Engineer: How does a binder grip a site where aromatic rings, which favor nonpolar cover, sit beside an acidic side chain and loop backbone that need polar partners? The target is a gamma-glutamylcyclotransferase family protein from Seleniivibrio.

Its sequence is: MKKIFVYGSLMSGLDTDGNMNGAKLVHADCRTLHKYAMYIYEDYPFIFEGRSNYQIKGELYEVPADVLKHLDAYEGDFYFRKLAEIECGEETVSAFVYFGRGHFFGMKEVKGGDYRAFRGKDGN

The starting 91-residue minibinder is: MNLLQKKTYIVFQRFGEVISGEKPFEELADALVDALDEIANNREFSREERRRAAQRILDVMPEMIAGVAPEHRGRVEELNRRAQRIMRELQ

Folding the sequences together gives this model.
Amino acid sequence: MKKIFVYGSLMSGLDTDGNMNGAKLVHADCRTLHKYAMYIYEDYPFIFEGRSNYQIKGELYEVPADVLKHLDAYEGDFYFRKLAEIECGEETVSAFVYFGRGHFFGMKEVKGGDYRAFRGKDGN
Amino acid sequence: MNLLQKKTYIVFQRFGEVISGEKPFEELADALVDALDEIANNREFSREERRRAAQRILDVMPEMIAGVAPEHRGRVEELNRRAQRIMRELQ
Repeated sequence: MKKIFVYGSLMSGLDTDGNMNGAKLVHADCRTLHKYAMYIYEDYPFIFEGRSNYQIKGELYEVPADVLKHLDAYEGDFYFRKLAEIECGEETVSAFVYFGRGHFFGMKEVKGGDYRAFRGKDGN
Repeated sequence: MNLLQKKTYIVFQRFGEVISGEKPFEELADALVDALDEIANNREFSREERRRAAQRILDVMPEMIAGVAPEHRGRVEELNRRAQRIMRELQ
């Protein structure tokens, strides 16, 4: 089992394609320890290390190796995965996070780094 | 992402890589040609989907023209004119 922090369409209630089937939700209210920047390309969020704007809000999961392999293929060439520190309540844990590969040109910023709130405002 | 969204995203990534010195200009030029060819010719996508993809490229074209090295600007301006032509044909 590997720990993964998700901040976009893989979050609970948003994963309509079932990409997280077999994953265990550990904590629904987490954020990155360090600050990043979140941008939207179409409806797909990306976070980038080059700008330290806000902590990214998301969820912590545990995934079996086969789910992780599926997620790597699903994210494809557009993301890369690395460990980051995640605050969950009073604890901080190391978890994998999918970062946007390259650059955010042509994308709109999600100020505050809270994709669920952004989507709620635009999608309700 | 659908194929048009993927190819447009790749253009944006290549632009950033070229101006940062990570990749040669030809990688951006090739990505632009590939995306524009797909937009112009893939009729499995609706006219509106193809217009939206073309518009995303047009929206960032001023930044791309300004950001590439001077010896490459003429090539990007040519591709901008091609994108504009495609957009007109998708009316």

Analyst: All structures and outcomes here are computed predictions, and real binding may differ. Initially, the binder's Met1 and helix 1 cover the target's strand residues Tyr41, Tyr44 and Phe46 and its loop residues Phe78 and Phe105. From helix 3, Arg52 and Arg56 form salt bridges with the target's Glu42.

Engineer: What does D37E do in the binder's helix 2?

Analyst: The modelled interface improves, making this the running best. Neither Asp37 nor Glu37 steadily touches the target. The binder's Thr8 gains a hydrogen bond to the target's Tyr41, but any effect is presumably indirect.

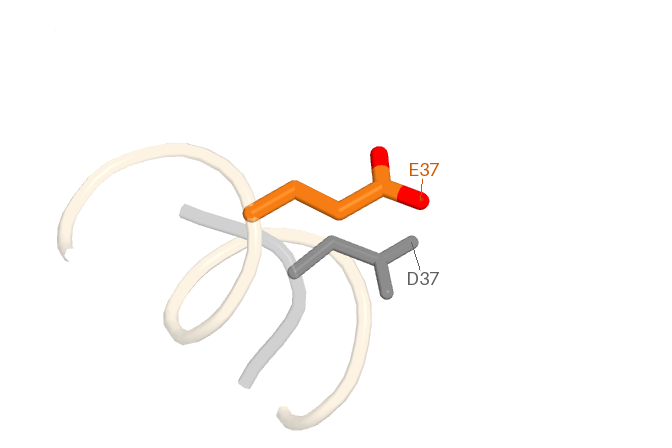
D37E, with the old side chain in gray and the new in orange; target residues, blue in close-ups, are too distant to appear. In every panel, a dashed line is a polar contact in that particular model; the text counts only contacts that most of the models share.

Engineer: And M1W, at the N-terminus?

Analyst: It scores far below the running best. Met1 lies against the target's Tyr41, Tyr44 and Phe78, with a backbone hydrogen bond to Tyr44. With tryptophan there is no reliable placement, perhaps because a rigid ring cannot fit where a flexible chain does.

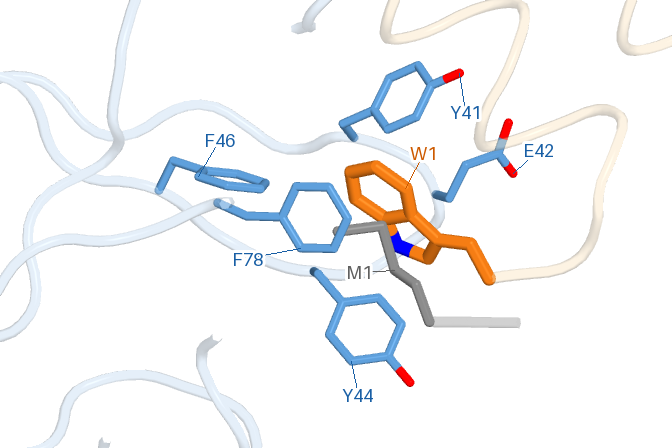
M1W with the target's Tyr41, Tyr44 and Phe78.

Engineer: How about I19R in helix 1?

Analyst: The design scores about level, so Ile19 stays. Isoleucine makes no lasting contact here, and arginine only grazes the target's Phe105.

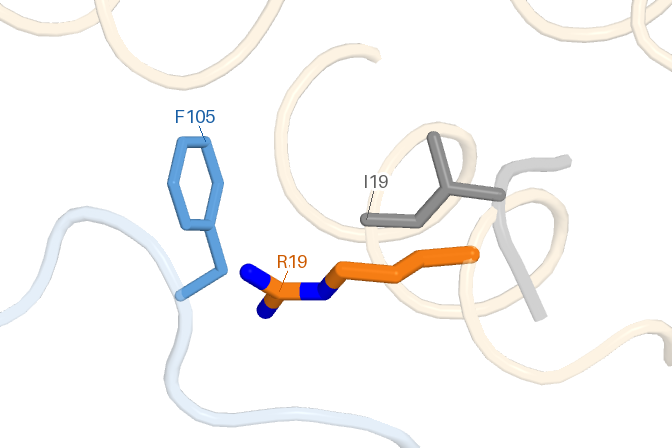
I19R beside the target's Phe105.

Engineer: What comes of E17I, in the same helix?

Analyst: The modelled interface deteriorates sharply. Glu17 only brushes the target's His103, yet the isoleucine design has no dependable pose. So faint a contact does not explain the loss.

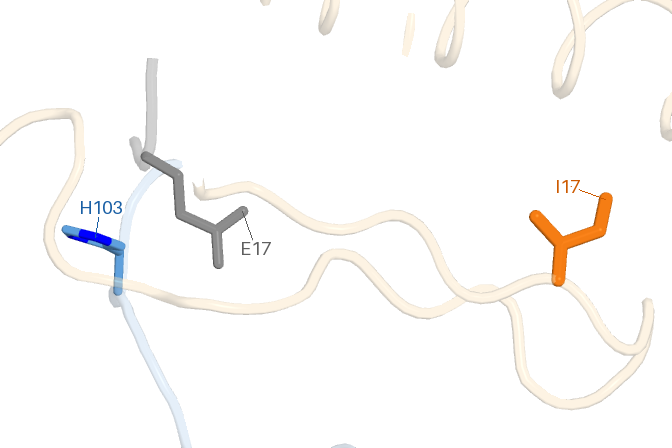
E17I, laid onto the earlier design's pose, near the target's His103.

Engineer: What about E22K, in the loop after helix 1?

Analyst: That scores below the running best. Glu22 hydrogen-bonds to the target's His103, whereas the lysine design's placement is uncertain. A positive amine is probably a poorer partner for histidine than a carboxylate.

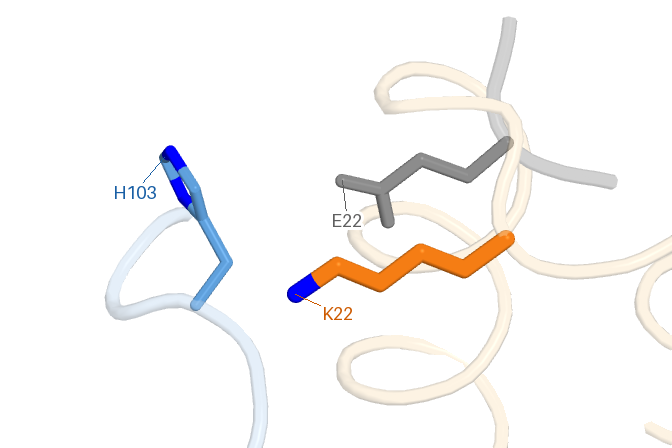
E22K near the target's His103.

Engineer: And E22Y?

Analyst: The modelled interface deteriorates. Tyr22 finds no steady partner. The binder's Tyr9 gains a hydrogen bond to the target's Arg101 backbone, while Thr8 trades its bond to Tyr41 for packing. Both replacements suggest that glutamate suits this loop, so Glu22 stays.

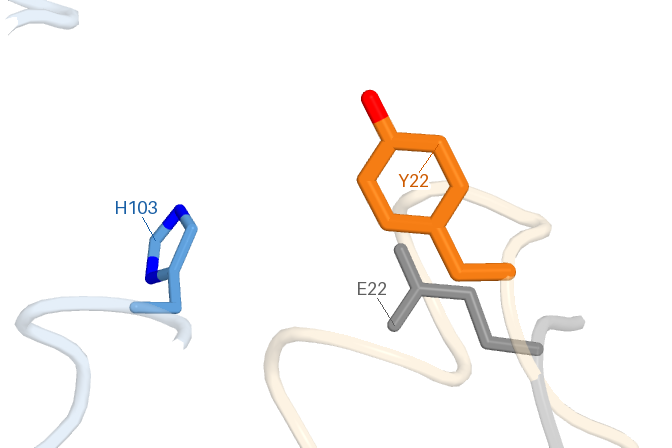
E22Y near the target's His103.

Engineer: What does G16Y do in helix 1?

Analyst: The modelled interface holds steady, and Gly16 is kept. Tyrosine rests against the target's His103, which glycine hardly reaches, but the binder's Glu22 loses its bond to that histidine. Gain and loss may cancel.

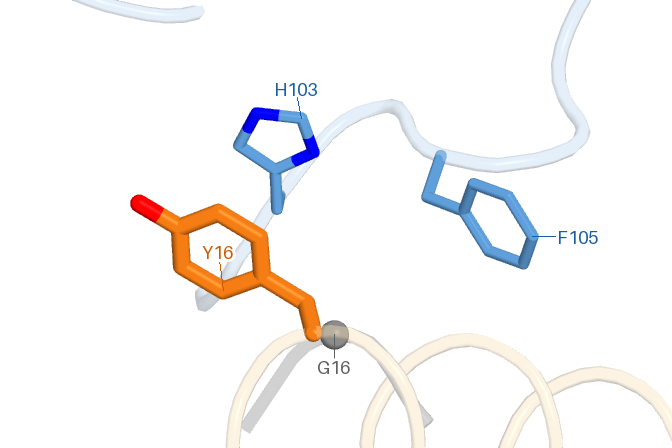
G16Y with the target's His103 and Phe105.

Engineer: How does M1Y fare?

Analyst: It scores far below the running best. Methionine's fit against the target's Tyr41, Tyr44 and Phe78 gives way to an uncertain pose. As with tryptophan, a bulky ring seems ill suited here.

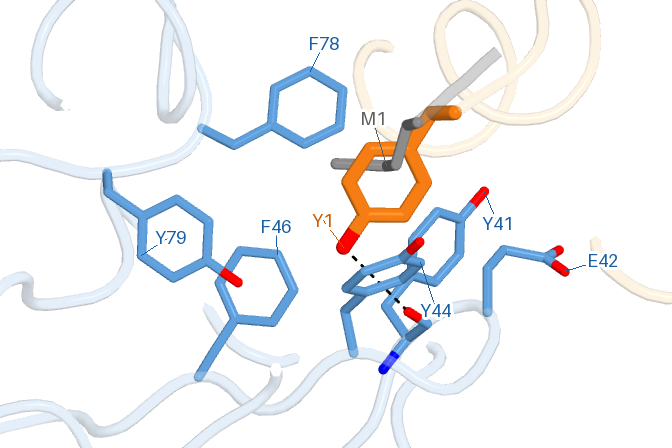
M1Y with the target's Tyr41, Tyr44 and Phe78.

Engineer: What about Y9F in helix 1 together with R56Y in helix 3?

Analyst: The modelled interface deteriorates. Phe9 keeps tyrosine's contacts with the target's Tyr41, Phe46, Phe78 and Met107, but lacks its backbone hydrogen bond to Tyr41. Tyr56 replaces the Glu42 salt bridge with a bond to that residue's backbone. The binder's Gln13 reaches Gly102, and Glu22 releases His103. Neither mutation can be blamed alone, and neither is kept.

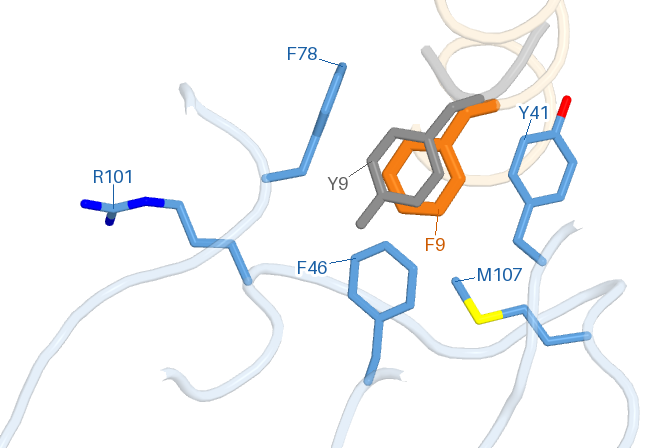
Y9F with the target's Tyr41, Phe46, Phe78 and Met107.

Engineer: And Y9L by itself?

Analyst: This scores above the running best and replaces it. Leucine keeps the target's Tyr41 and Phe78, giving up Phe46, Met107 and the backbone bond. The binder's Thr8 loses its Tyr41 bond, and Gln13 shifts from His103 to Phe78 and the Arg101 backbone. A smaller nonpolar side chain may let the helix settle better.

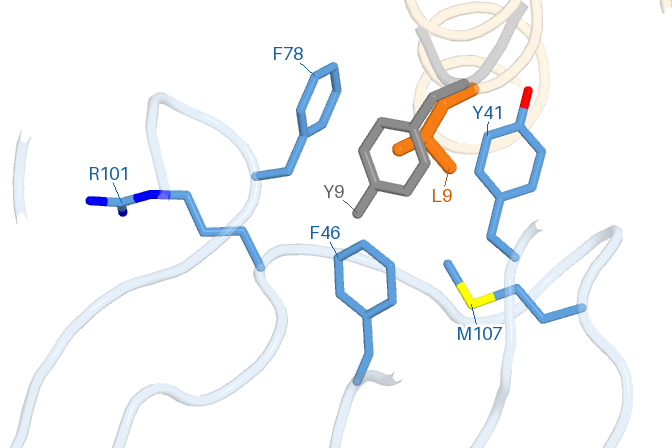
Y9L with the target's Tyr41, Phe46, Phe78 and Met107.

Engineer: What happens with T8V and I19R, both in helix 1?

Analyst: The modelled interface improves, and both are carried forward. Valine swaps threonine's hydroxyl for a methyl and lies against the target's Tyr41, which Thr8 only skims. Arg19 makes less contact with Phe105 than Ile19 has by now, but the binder's Val60 and Met64 reach that ring. Glu22 regains His103, while Met1 loses contact with Phe46. The earlier neutral I19R points toward valine, though that was a different background.

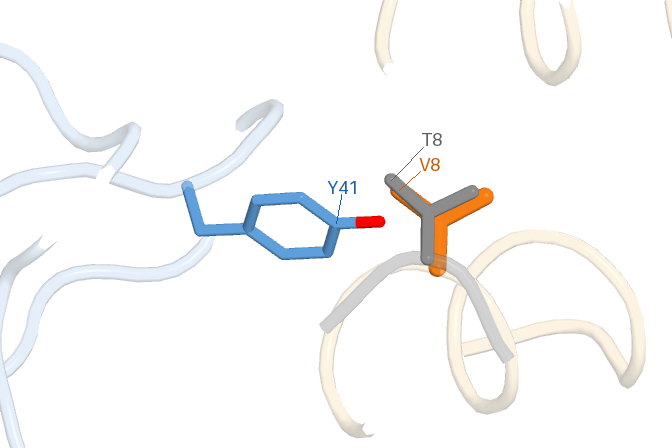
T8V beside the target's Tyr41.

Engineer: Does Q55R in helix 3 matter?

Analyst: It scores much the same and is not kept. Neither side chain steadily reaches the target, so the added charge has no evident partner there.

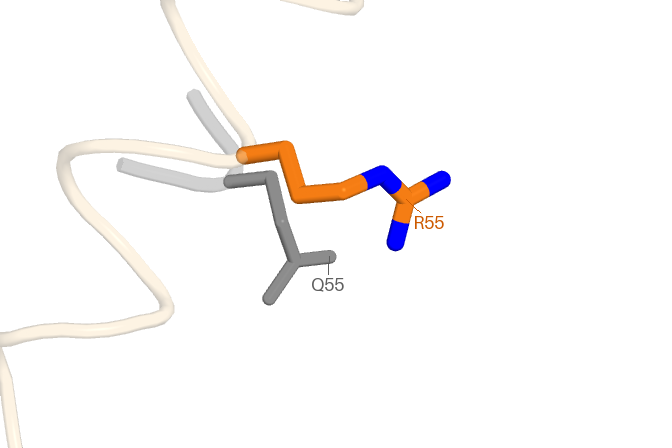
Q55R, with no target residue near enough to draw.

Engineer: What about Q13V in helix 1?

Analyst: The design scores below the running best. Gln13 lies against the target's Phe78 and hydrogen-bonds to the Arg101 backbone; valine only brushes them. The binder's Leu9 gains Phe46 and Arg19 gains Phe105, but Glu22 loses His103 and Met64 loses Phe105. This position probably needs glutamine's reach and polar tip.

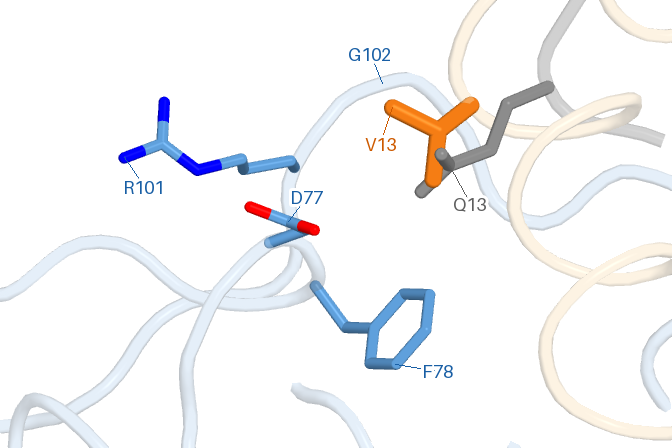
Q13V with the target's Phe78, Arg101 and Gly102.

Engineer: How does R56Q fare?

Analyst: The modelled interface is about unchanged, so Arg56 stays. Glutamine exchanges the salt bridge for hydrogen bonds to the target's Glu42 and Tyr41, and both it and the binder's Gln5 nestle against Tyr41. A neutral amide can apparently stand in for the charge.

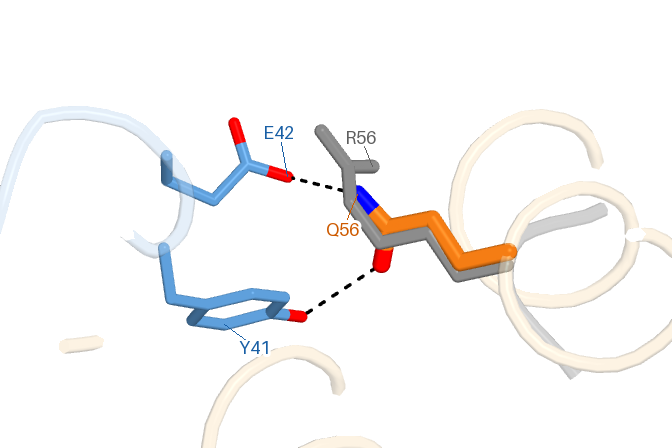
R56Q with the target's Tyr41 and Glu42.

Engineer: And F12H with G16Y, along helix 1?

Analyst: The modelled interface deteriorates, and both are dropped. His12 keeps phenylalanine's contacts with the target's Tyr41, Phe105 and Gly106, and Tyr16 again meets His103. The binder's Val8 loses Tyr41, and Gln13 leaves Phe78 and Arg101 for the His103 backbone. A more polar ring at position 12 may suit its aromatic neighbors less, but F12H is never seen alone.

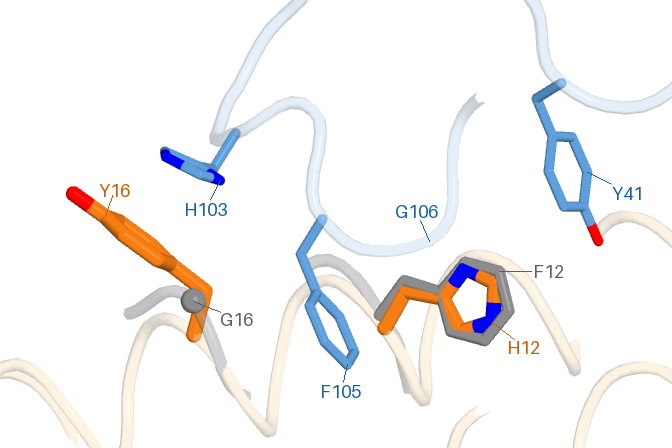
F12H and G16Y with the target's Tyr41, His103, Phe105 and Gly106.

Engineer: What about F15M in helix 1 with R56N in helix 3?

Analyst: The pair scores far above the running best and takes its place. Met15 preserves contact with the target's Phe105, which the binder's Arg19 now also covers. Asn56 hydrogen-bonds to Glu42 instead of forming a salt bridge, and Gln13 moves from Phe78 and Arg101 to the His103 backbone. Flexible methionine and a compact amide may fit more closely, but their shares cannot be separated.

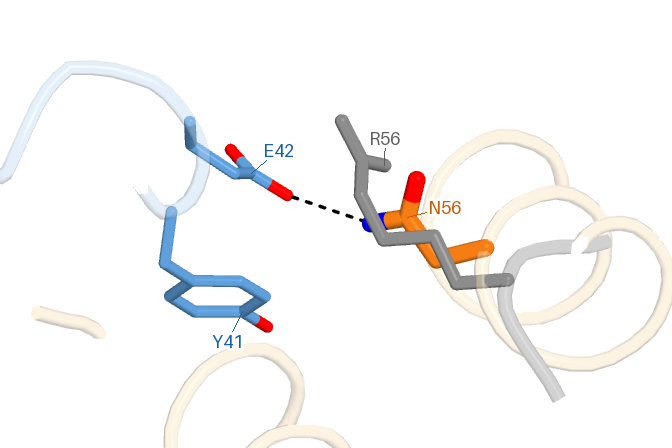
R56N with the target's Tyr41 and Glu42.

Engineer: Which design is best overall?

Analyst: That one, carrying T8V, Y9L, F15M, I19R, D37E and R56N. It scores far above the start, with a confidently predicted interface.

Its sequence is: MNLLQKKVLIVFQRMGEVRSGEKPFEELADALVDALEEIANNREFSREERRRAAQNILDVMPEMIAGVAPEHRGRVEELNRRAQRIMRELQ

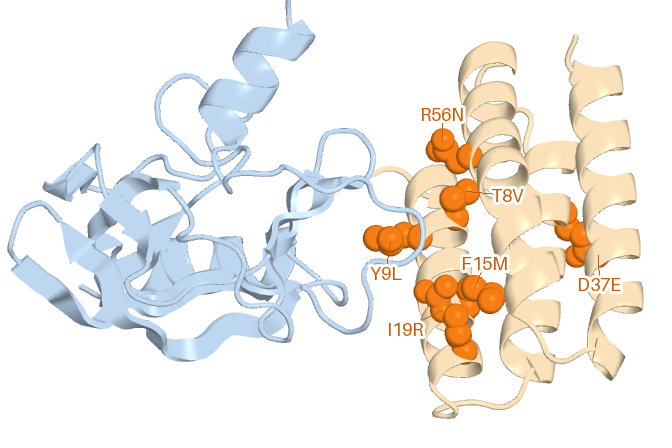
The final complex, with the target pale blue, the binder pale orange and side chains that differ from the start as orange spheres.

Engineer: So what does this target want from a binder?

Analyst: The predictions favor nonpolar cover for its rings: flexible Met1 against the target's Tyr41 and Tyr44, compact Val8 and Leu9 against Tyr41, Leu9 and Ile10 against Phe78, and Phe12 spanning Tyr41 and Phe105. The binder's Met15, Arg19, Val60, Glu63 and Met64 gather around Phe105.

They also favor polar partners nearby. The target's Glu42 takes a salt bridge from Arg52 and hydrogen bonds from the amides of Gln5 and Asn56, while His103 pairs with Glu22 and, through its backbone, Gln13.

They disfavor large aromatics at binder position 1, valine at 13, isoleucine at 17, and lysine or tyrosine at 22. Histidine at 12 and tyrosine at 56 are doubtful, each appearing only alongside another mutation.